# Designing an antibody Fv against PqqD

The target is coenzyme PQQ synthesis protein D (PqqD) from an unclassified Thermococcus.

Target sequence: MEWIYSKKPKVVEGIIAIEEEGKMKLFNPTTGKKHVLNTTGKYIFQLCDGEKTVEDIWKLVVRDFNCSNIKKVKEDVCRFLYLLAKRGYIEFKE

Starting Fv, numbered sequentially along each chain: VH: QVQLVQSGAEVKKPGSSVKVSCKASGYTRSILNIHWVRQAPGQGLEWIGYIVSEVDLEEYNQKFKDKATITADESTNTAYMELSSLRSEDTAVYYCARLGISSSYWGQGTLVTVSS VL: DIQMTQSPSTLSASVGDRVTITCSASSSTIFFHWYQQKPGKAPKLLIYTTSDLASGVPARFSGSGSGTEFTLTISSLQPDDFATYYCHQRGVTSYTFGQGTKVEVK

Computed backbone of the complex, before any changes:
Amino acid sequence: MEWIYSKKPKVVEGIIAIEEEGKMKLFNPTTGKKHVLNTTGKYIFQLCDGEKTVEDIWKLVVRDFNCSNIKKVKEDVCRFLYLLAKRGYIEFKE
Amino acid sequence: QVQLVQSGAEVKKPGSSVKVSCKASGYTRSILNIHWVRQAPGQGLEWIGYIVSEVDLEEYNQKFKDKATITADESTNTAYMELSSLRSEDTAVYYCARLGISSSYWGQGTLVTVSS
Amino acid sequence: DIQMTQSPSTLSASVGDRVTITCSASSSTIFFHWYQQKPGKAPKLLIYTTSDLASGVPARFSGSGSGTEFTLTISSLQPDDFATYYCHQRGVTSYTFGQGTKVEVK
Repeated sequence: MEWIYSKKPKVVEGIIAIEEEGKMKLFNPTTGKKHVLNTTGKYIFQLCDGEKTVEDIWKLVVRDFNCSNIKKVKEDVCRFLYLLAKRGYIEFKE
Repeated sequence: QVQLVQSGAEVKKPGSSVKVSCKASGYTRSILNIHWVRQAPGQGLEWIGYIVSEVDLEEYNQKFKDKATITADESTNTAYMELSSLRSEDTAVYYCARLGISSSYWGQGTLVTVSS
Repeated sequence: DIQMTQSPSTLSASVGDRVTITCSASSSTIFFHWYQQKPGKAPKLLIYTTSDLASGVPARFSGSGSGTEFTLTISSLQPDDFATYYCHQRGVTSYTFGQGTKVEVK
């Protein structure tokens, strides 16, 4: 999915994020959806500022999570961001 | 599993430079990901910067941006930190470290002494 | 840059005491850690992501906090616990240590 790497994910306005014991709970009051993020998901979500590309984000995951399989990291980050977008938590900017 | 071995202690004159090496070894393939942290005598830990050369990432603590240059040689699995324009205040133990979210591996430290 | 301020700077305690160290960040951090360092040795990761114990760390250590305020607790101080403790934050462009808290024999 090479075209996605240049996109800039951004948290949708109005998403409520509550941090508890190193985890993060998301709530979208518009859709009523709730989601619990693990450590990696919290990290990725906090990088979705509309300025960092998907490429920037997967590189930072490689930096902080001691990864050895870059291809798998790229795929997993893209899949996760796609799921967040499908659930209405983020949107991709140009 | 990961082992970081640093070059030996250095004694330098003010105004000179020093290059400290940090060789990473381990028996699993790993991306070279090295942080540098210093500790002056009797003082706390100061983060200097990091490099992850395989993905072209590096960052510096603003305090050290004009003092330190971090490089890497992936073929020898070795990171380097060069300190320029040394002053007596740069006397410290310099550590290299692999700082993961749930684990850390530290080199043995390299004492750099700057004195006339 | 995020500044990390620990309290107290020095703490005198006896074996068996409950020890509490606090750390305040100047702004929100992504991940928050605690390190232990003994004289002449490299730092050792103690607690990661606020409250998770690193491998081999005894259960008497615990961490808590959120936002900008974090706490390290040793429920019953042991002789091996006299050391200096550093809070540490991991961000996008910076990694910062607190100034340290020395826990010493009373």

All structures and binding effects described here are computed, not measured.

## What does heavy-chain G to L at position 100 do?

It is predicted to bind better, giving the new working design. Glycine in this CDR-H3 position only grazes target D64, whereas leucine rests against D64, F65 and N66. The added nonpolar surface probably covers a part of the target loop that glycine leaves open.

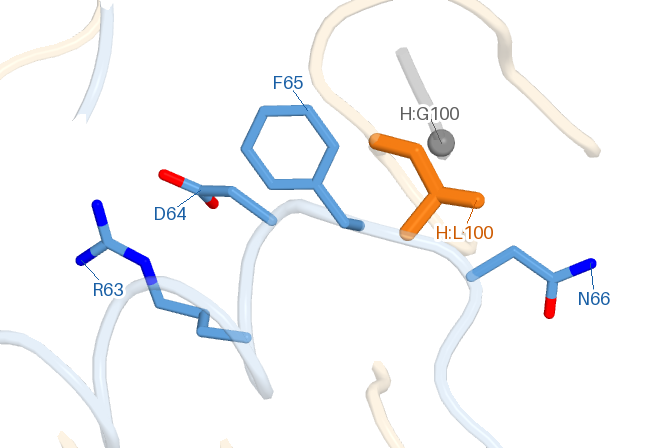
Heavy-chain G to L at position 100 beside target R63, D64, F65 and N66, with the old side chain gray, the new orange and the target blue. Dashes in these pictures mark polar contacts in a single prediction; only those that persist from model to model count as bonds in the text.

## What about heavy-chain I to P at position 31 and L to G at position 100, with light-chain F to Y at position 31?

The combination is predicted to be deleterious and is dropped. Proline loses target V62 and C67, and glycine gives up the packing just gained. Tyrosine adds a hydrogen bond to target Q46, apparently too little to compensate.

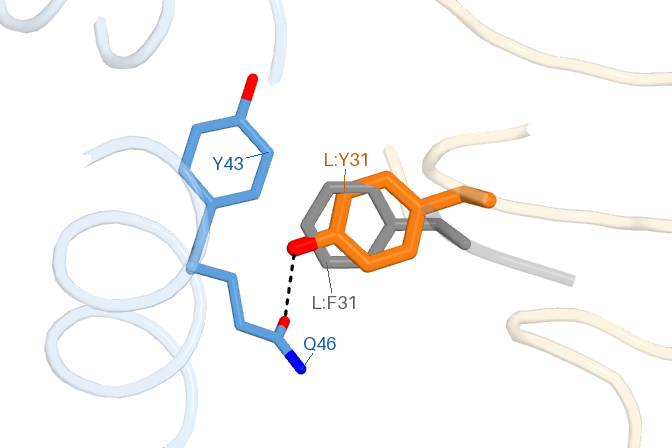
Light-chain F to Y at position 31, near target Y43 and Q46.

## How do heavy-chain N to D at position 33 and I to Y at position 101 fare with light-chain Y to W at position 95?

They are predicted to destabilize the complex, so the working design stays. Aspartate loses asparagine's hydrogen bond to the target R63 backbone, and tryptophan loses those to R63 and D64. These losses may outweigh the new tyrosine's extra contact with target T39.

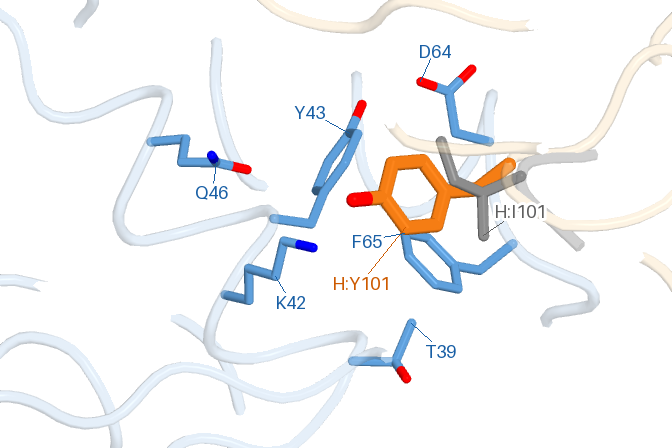
Heavy-chain I to Y at position 101, near target T39, Y43, D64 and F65.

## What follows from heavy-chain N to D at position 33 and L to T at position 100, plus light-chain F to W at position 31?

This variant is predicted to bind far worse and is discarded. Tryptophan reaches target Q46 and L47, but aspartate again lacks the bond to the R63 backbone. The smaller, more polar threonine keeps only target D64, releasing F65 and N66.

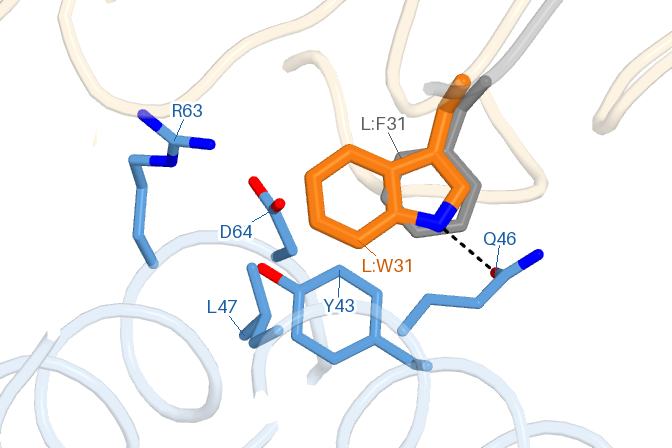
Light-chain F to W at position 31, near target Y43, Q46 and L47.

## What happens with heavy-chain R to K at position 98 and L to M at position 100, plus light-chain F to G at position 31?

The set is predicted to be neutral and is not kept. Lysine loses the hydrogen bond to target N66, and glycine leaves Y43. Methionine preserves all of leucine's contacts, suggesting that another flexible, nonpolar side chain can serve there.

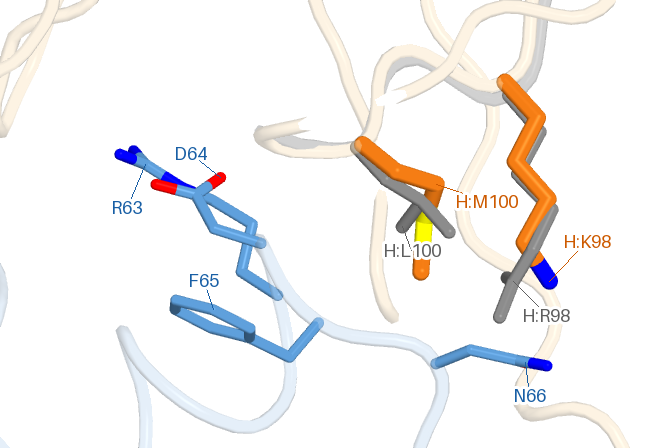
Heavy-chain L to M at position 100 and R to K at position 98, near target D64, F65 and N66.

## What is the effect of heavy-chain I to K at position 101?

Lysine is predicted to bind worse, so isoleucine stays. The backbone hydrogen bond to target D64 and the F65 contact survive, but the side chain trades Y43 for T39. A charged group probably suits this aromatic patch less well than a branched hydrocarbon.

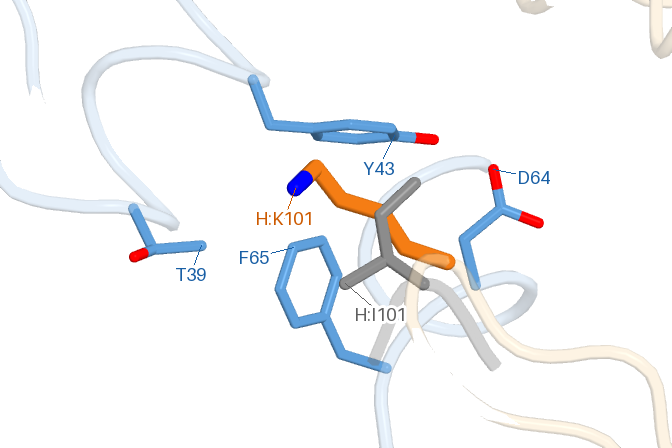
Heavy-chain I to K at position 101, near target T39, Y43, D64 and F65.

## What comes of heavy-chain R to G at position 29, with light-chain R to H at position 90 and Y to F at position 95?

Together they are predicted to stabilize the complex, and all three enter the working design. Light-chain R90 forms a salt bridge with target D64 but sits near the like-charged R63. Histidine hydrogen-bonds to D64, plausibly without that repulsion.

Phenylalanine still lies against target R63, though without tyrosine's hydrogen bonds. Glycine gives up packing against target S68, while neighboring heavy-chain S30 gains a backbone bond to target C67. No mutation can be credited alone.

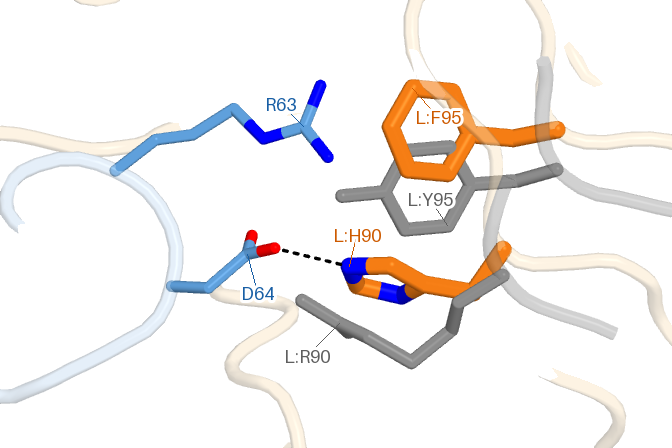
Light-chain R to H at position 90 and Y to F at position 95, near target R63 and D64.

## What does light-chain I to N at position 30 change?

It is predicted to be neutral and is not adopted here. Isoleucine leans on target L47, while asparagine only brushes Q46, and the bond from heavy-chain S30 to target C67 disappears. Neither lost contact seems essential.

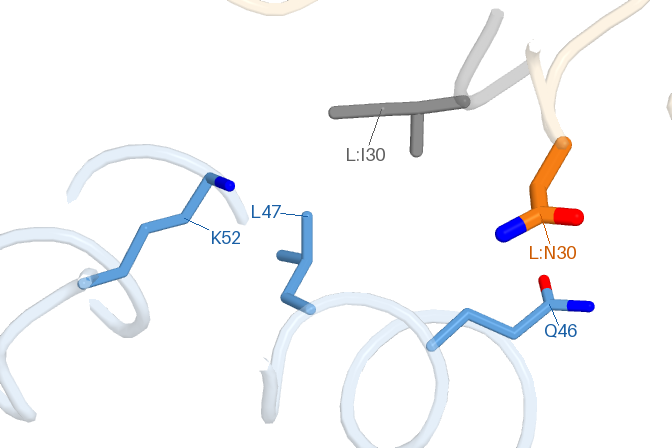
Light-chain I to N at position 30, near target Q46, L47 and K52.

## How do heavy-chain Y to F at position 50 and L to N at position 100 fare with light-chain T to R at position 49?

They are predicted to be strongly deleterious and are set aside. Phenylalanine lacks the hydroxyl that bonds to target R63, and asparagine loses F65. Arginine touches target T39 but brings positive charge close to K42. Any of these could contribute.

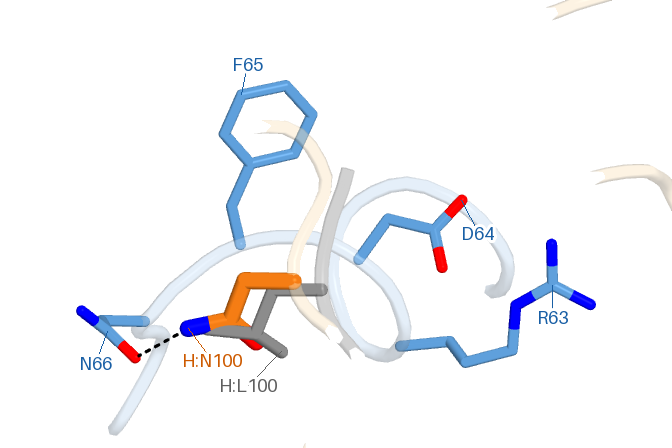
Heavy-chain L to N at position 100, near target D64, F65 and N66.

## What about light-chain I to N at position 30, F to Y at position 31 and D to N at position 52?

This trio is predicted to bind better and becomes the working design. Light-chain N30 moves from target L47 to Q46, and the tyrosine hydroxyl hydrogen-bonds to Q46. Light-chain N52 gives up a salt bridge with target K42.

Elsewhere, heavy-chain V55 gains contact with target W58 and a backbone bond to K59, while heavy-chain L100 regains target N66. Since the position 30 mutation alone is predicted to be neutral, the benefit probably involves the other two or their combination.

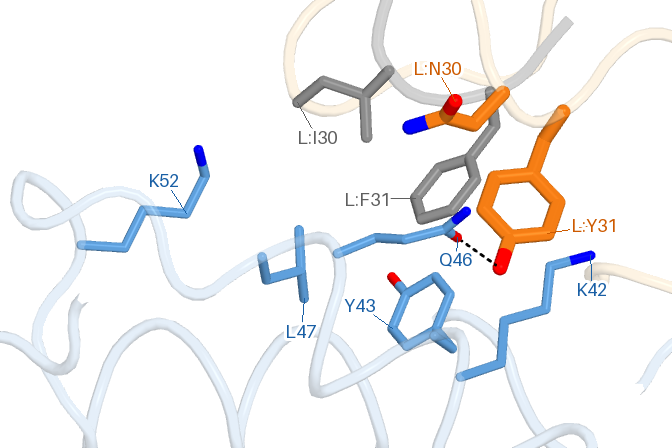
Light-chain F to Y at position 31 and I to N at position 30, near target Y43, Q46 and L47.

## What does heavy-chain L to F at position 99 do?

It is predicted to bind about equally well, and leucine stays. Both side chains make only glancing contact with target R63 and D64, so the ring apparently finds nothing more to cover.

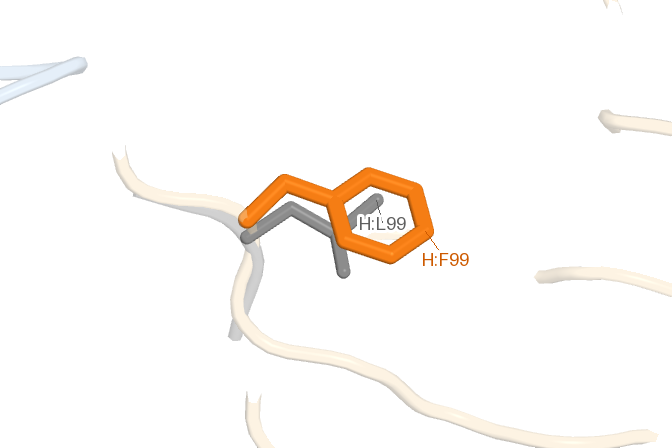
Heavy-chain L to F at position 99, with no target residue close enough to draw.

## What follows from heavy-chain S to G at position 30 and Y to W at position 50, plus light-chain H to W at position 90?

They are predicted to destabilize the complex greatly and are dropped. Glycine loses only a faint contact with target C67, and light-chain W90 keeps the bond to target D64. Heavy-chain W50, however, loses the hydrogen bond to target R63, and heavy-chain L57 slips off that arginine. A poorer hold on R63 is a plausible cause.

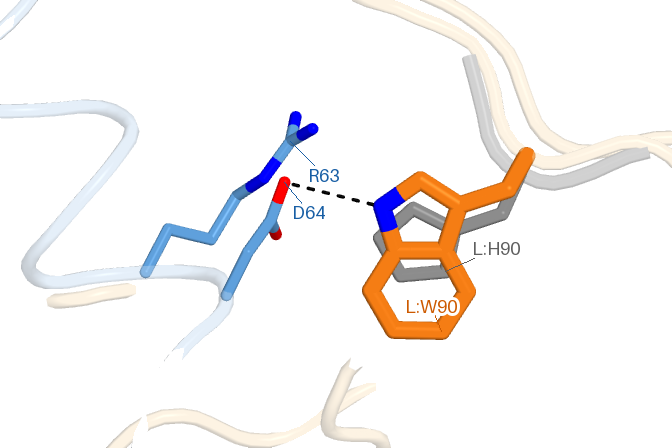
Light-chain H to W at position 90, near target R63 and D64.

## What happens with heavy-chain L to W at position 57, plus light-chain Y to I at position 31 and F to W at position 95?

The result is predicted to bind much worse and is not kept. Heavy-chain W57 trades target R63 for L60, and heavy-chain V55 loses target K59 and V62, suggesting that added bulk displaces CDR-H2. Isoleucine loses target Q46, while light-chain W95 still meets target R63.

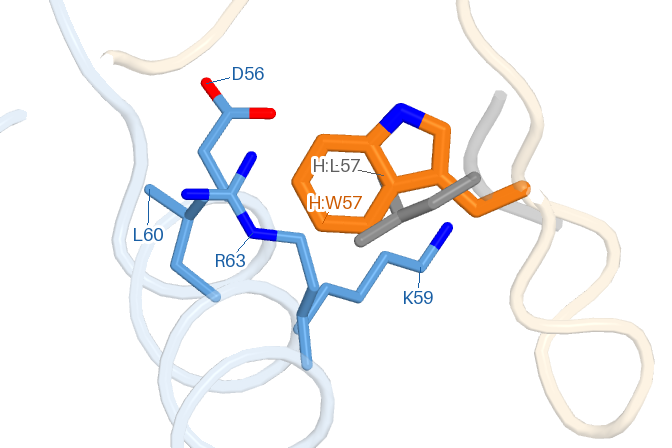
Heavy-chain L to W at position 57, near target K59, L60 and R63.

## How do heavy-chain I to V at position 31 and L to V at position 100 fare with light-chain H to Y at position 90?

They are predicted to be neutral, leaving the working design unchanged. Heavy-chain V31 keeps target V62 and I70 and adds a backbone bond to C67. Heavy-chain V100 loses target N66 but holds F65, and tyrosine preserves the bond to D64. The main contacts thus persist.

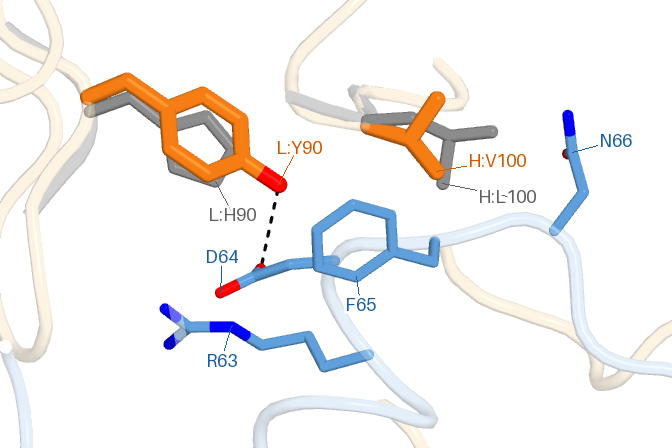
Heavy-chain L to V at position 100 and light-chain H to Y at position 90, near target D64, F65 and N66.

## What comes of heavy-chain G to Y at position 29, with light-chain Y to N at position 31 and F to P at position 95?

This variant is predicted to bind worse and is discarded. The new tyrosine finds no lasting contact, and asparagine loses target Q46 and most contact with Y43. Proline removes the ring that lies against target R63, and light-chain H90 packs less against target D64.

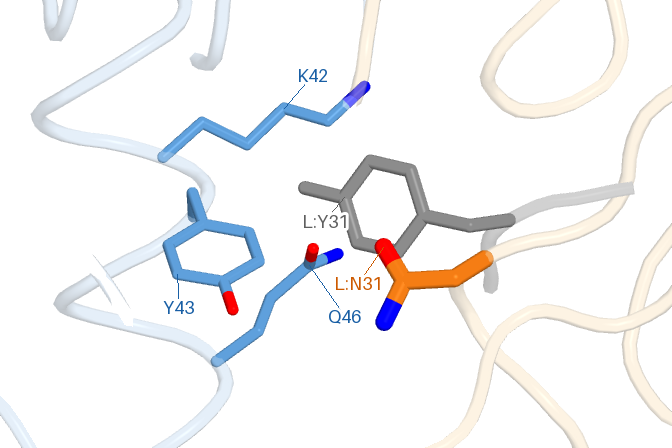
Light-chain Y to N at position 31, near target K42, Y43 and Q46.

## What does light-chain Y to N at position 31 do alone?

It is predicted to be neutral, and tyrosine stays. Packing against target Y43 and the bond to Q46 both fade, so the contacts do not explain the result. The previous trial's loss probably involves its other mutations.

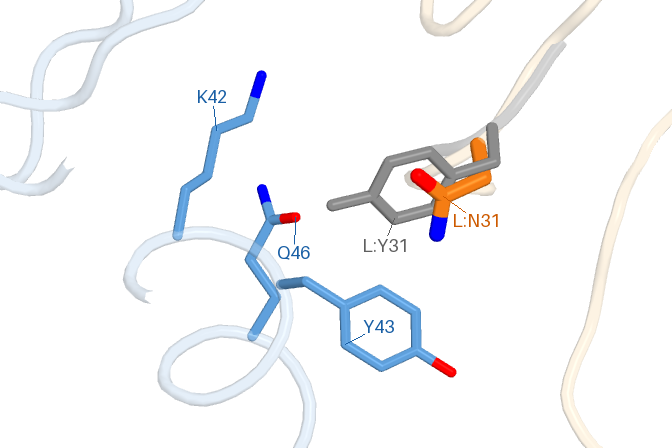
Light-chain Y to N at position 31 on its own, near target K42, Y43 and Q46.

## What about heavy-chain V to E at position 52 and I to L at position 101, with light-chain V to W at position 92?

The set is predicted to be strongly deleterious and is dropped. Glutamate gains a bond to the target R63 backbone, leucine keeps isoleucine's contacts, and tryptophan trades target L60 for Y43 and L47. Yet heavy-chain V55, R98 and L100 lose target V62, N66 and F65 respectively. The larger side chains may disturb the overall fit.

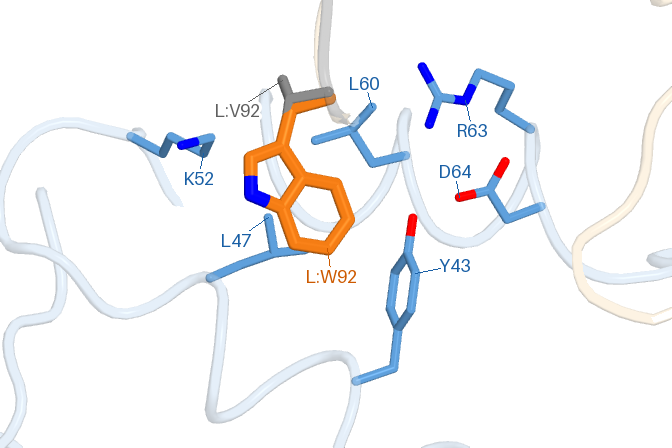
Light-chain V to W at position 92, near target Y43, L47, K52 and L60.

## What follows from heavy-chain G to T at position 29, I to V at position 31 and L to F at position 100?

They are predicted to leave binding about the same and are not adopted. Threonine, like glycine, only skims target S68, and valine again adds a backbone bond to C67. Phenylalanine covers target D64, F65 and N66 as leucine does, suggesting room for a ring.

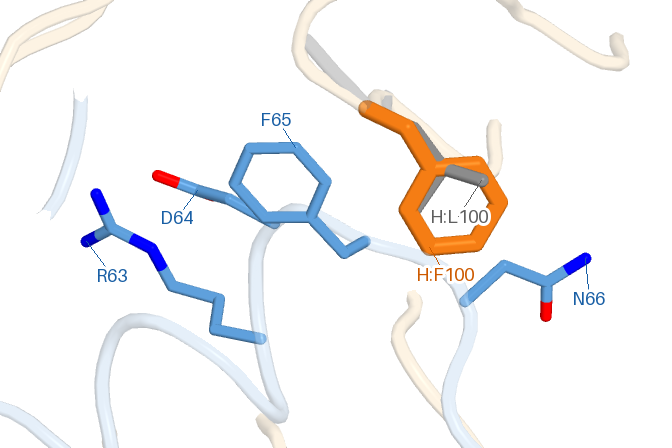
Heavy-chain L to F at position 100, near target D64, F65 and N66.

## Which design comes out best?

The last working design is predicted to bind far better than the start, with a confidently modelled interface. It carries heavy-chain G29 and L100, and light-chain N30, Y31, N52, H90 and F95.

Its sequence: VH: QVQLVQSGAEVKKPGSSVKVSCKASGYTGSILNIHWVRQAPGQGLEWIGYIVSEVDLEEYNQKFKDKATITADESTNTAYMELSSLRSEDTAVYYCARLLISSSYWGQGTLVTVSS VL: DIQMTQSPSTLSASVGDRVTITCSASSSTNYFHWYQQKPGKAPKLLIYTTSNLASGVPARFSGSGSGTEFTLTISSLQPDDFATYYCHQHGVTSFTFGQGTKVEVK

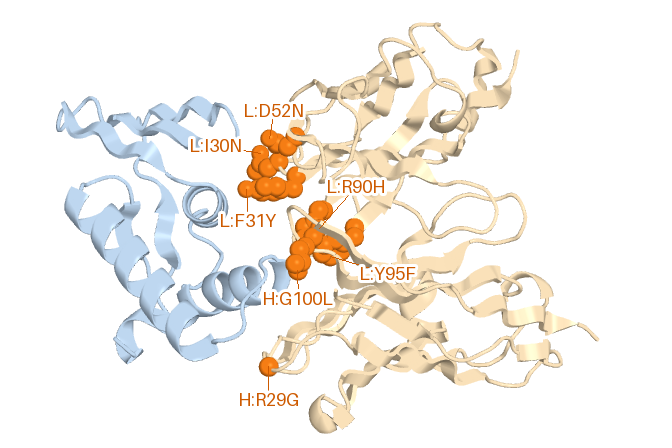
The final complex, with the target pale blue, the binder pale orange and side chains that differ from the start as orange spheres.

## What does this target want from a binder?

The predictions favor a close fit around target R63 through N66. The clearest evidence supports nonpolar side chains at heavy-chain positions 100 and 101, against target F65 and, for 101, Y43. Leucine and isoleucine serve there, and methionine, valine and phenylalanine appear tolerated at 100.

Around target R63, they favor keeping the hydrogen bonds from heavy-chain N33 and Y50, a ring at light-chain 95, and modest bulk at heavy-chain 52 and 57 and light-chain 92. Light-chain 90 suits an uncharged hydrogen-bonding partner for target D64. Heavy-chain I31 and V55 cover target V62 and I70, while light-chain 30 and 31 seem more permissive.

The predictions disfavor glycine at heavy-chain 100 and lysine at 101. With less certainty, since these mutations come in groups, they also disfavor small polar residues at heavy-chain 100, aspartate at heavy-chain 33, loss of the heavy-chain Y50 hydroxyl, and positive charge beside target R63 or K42.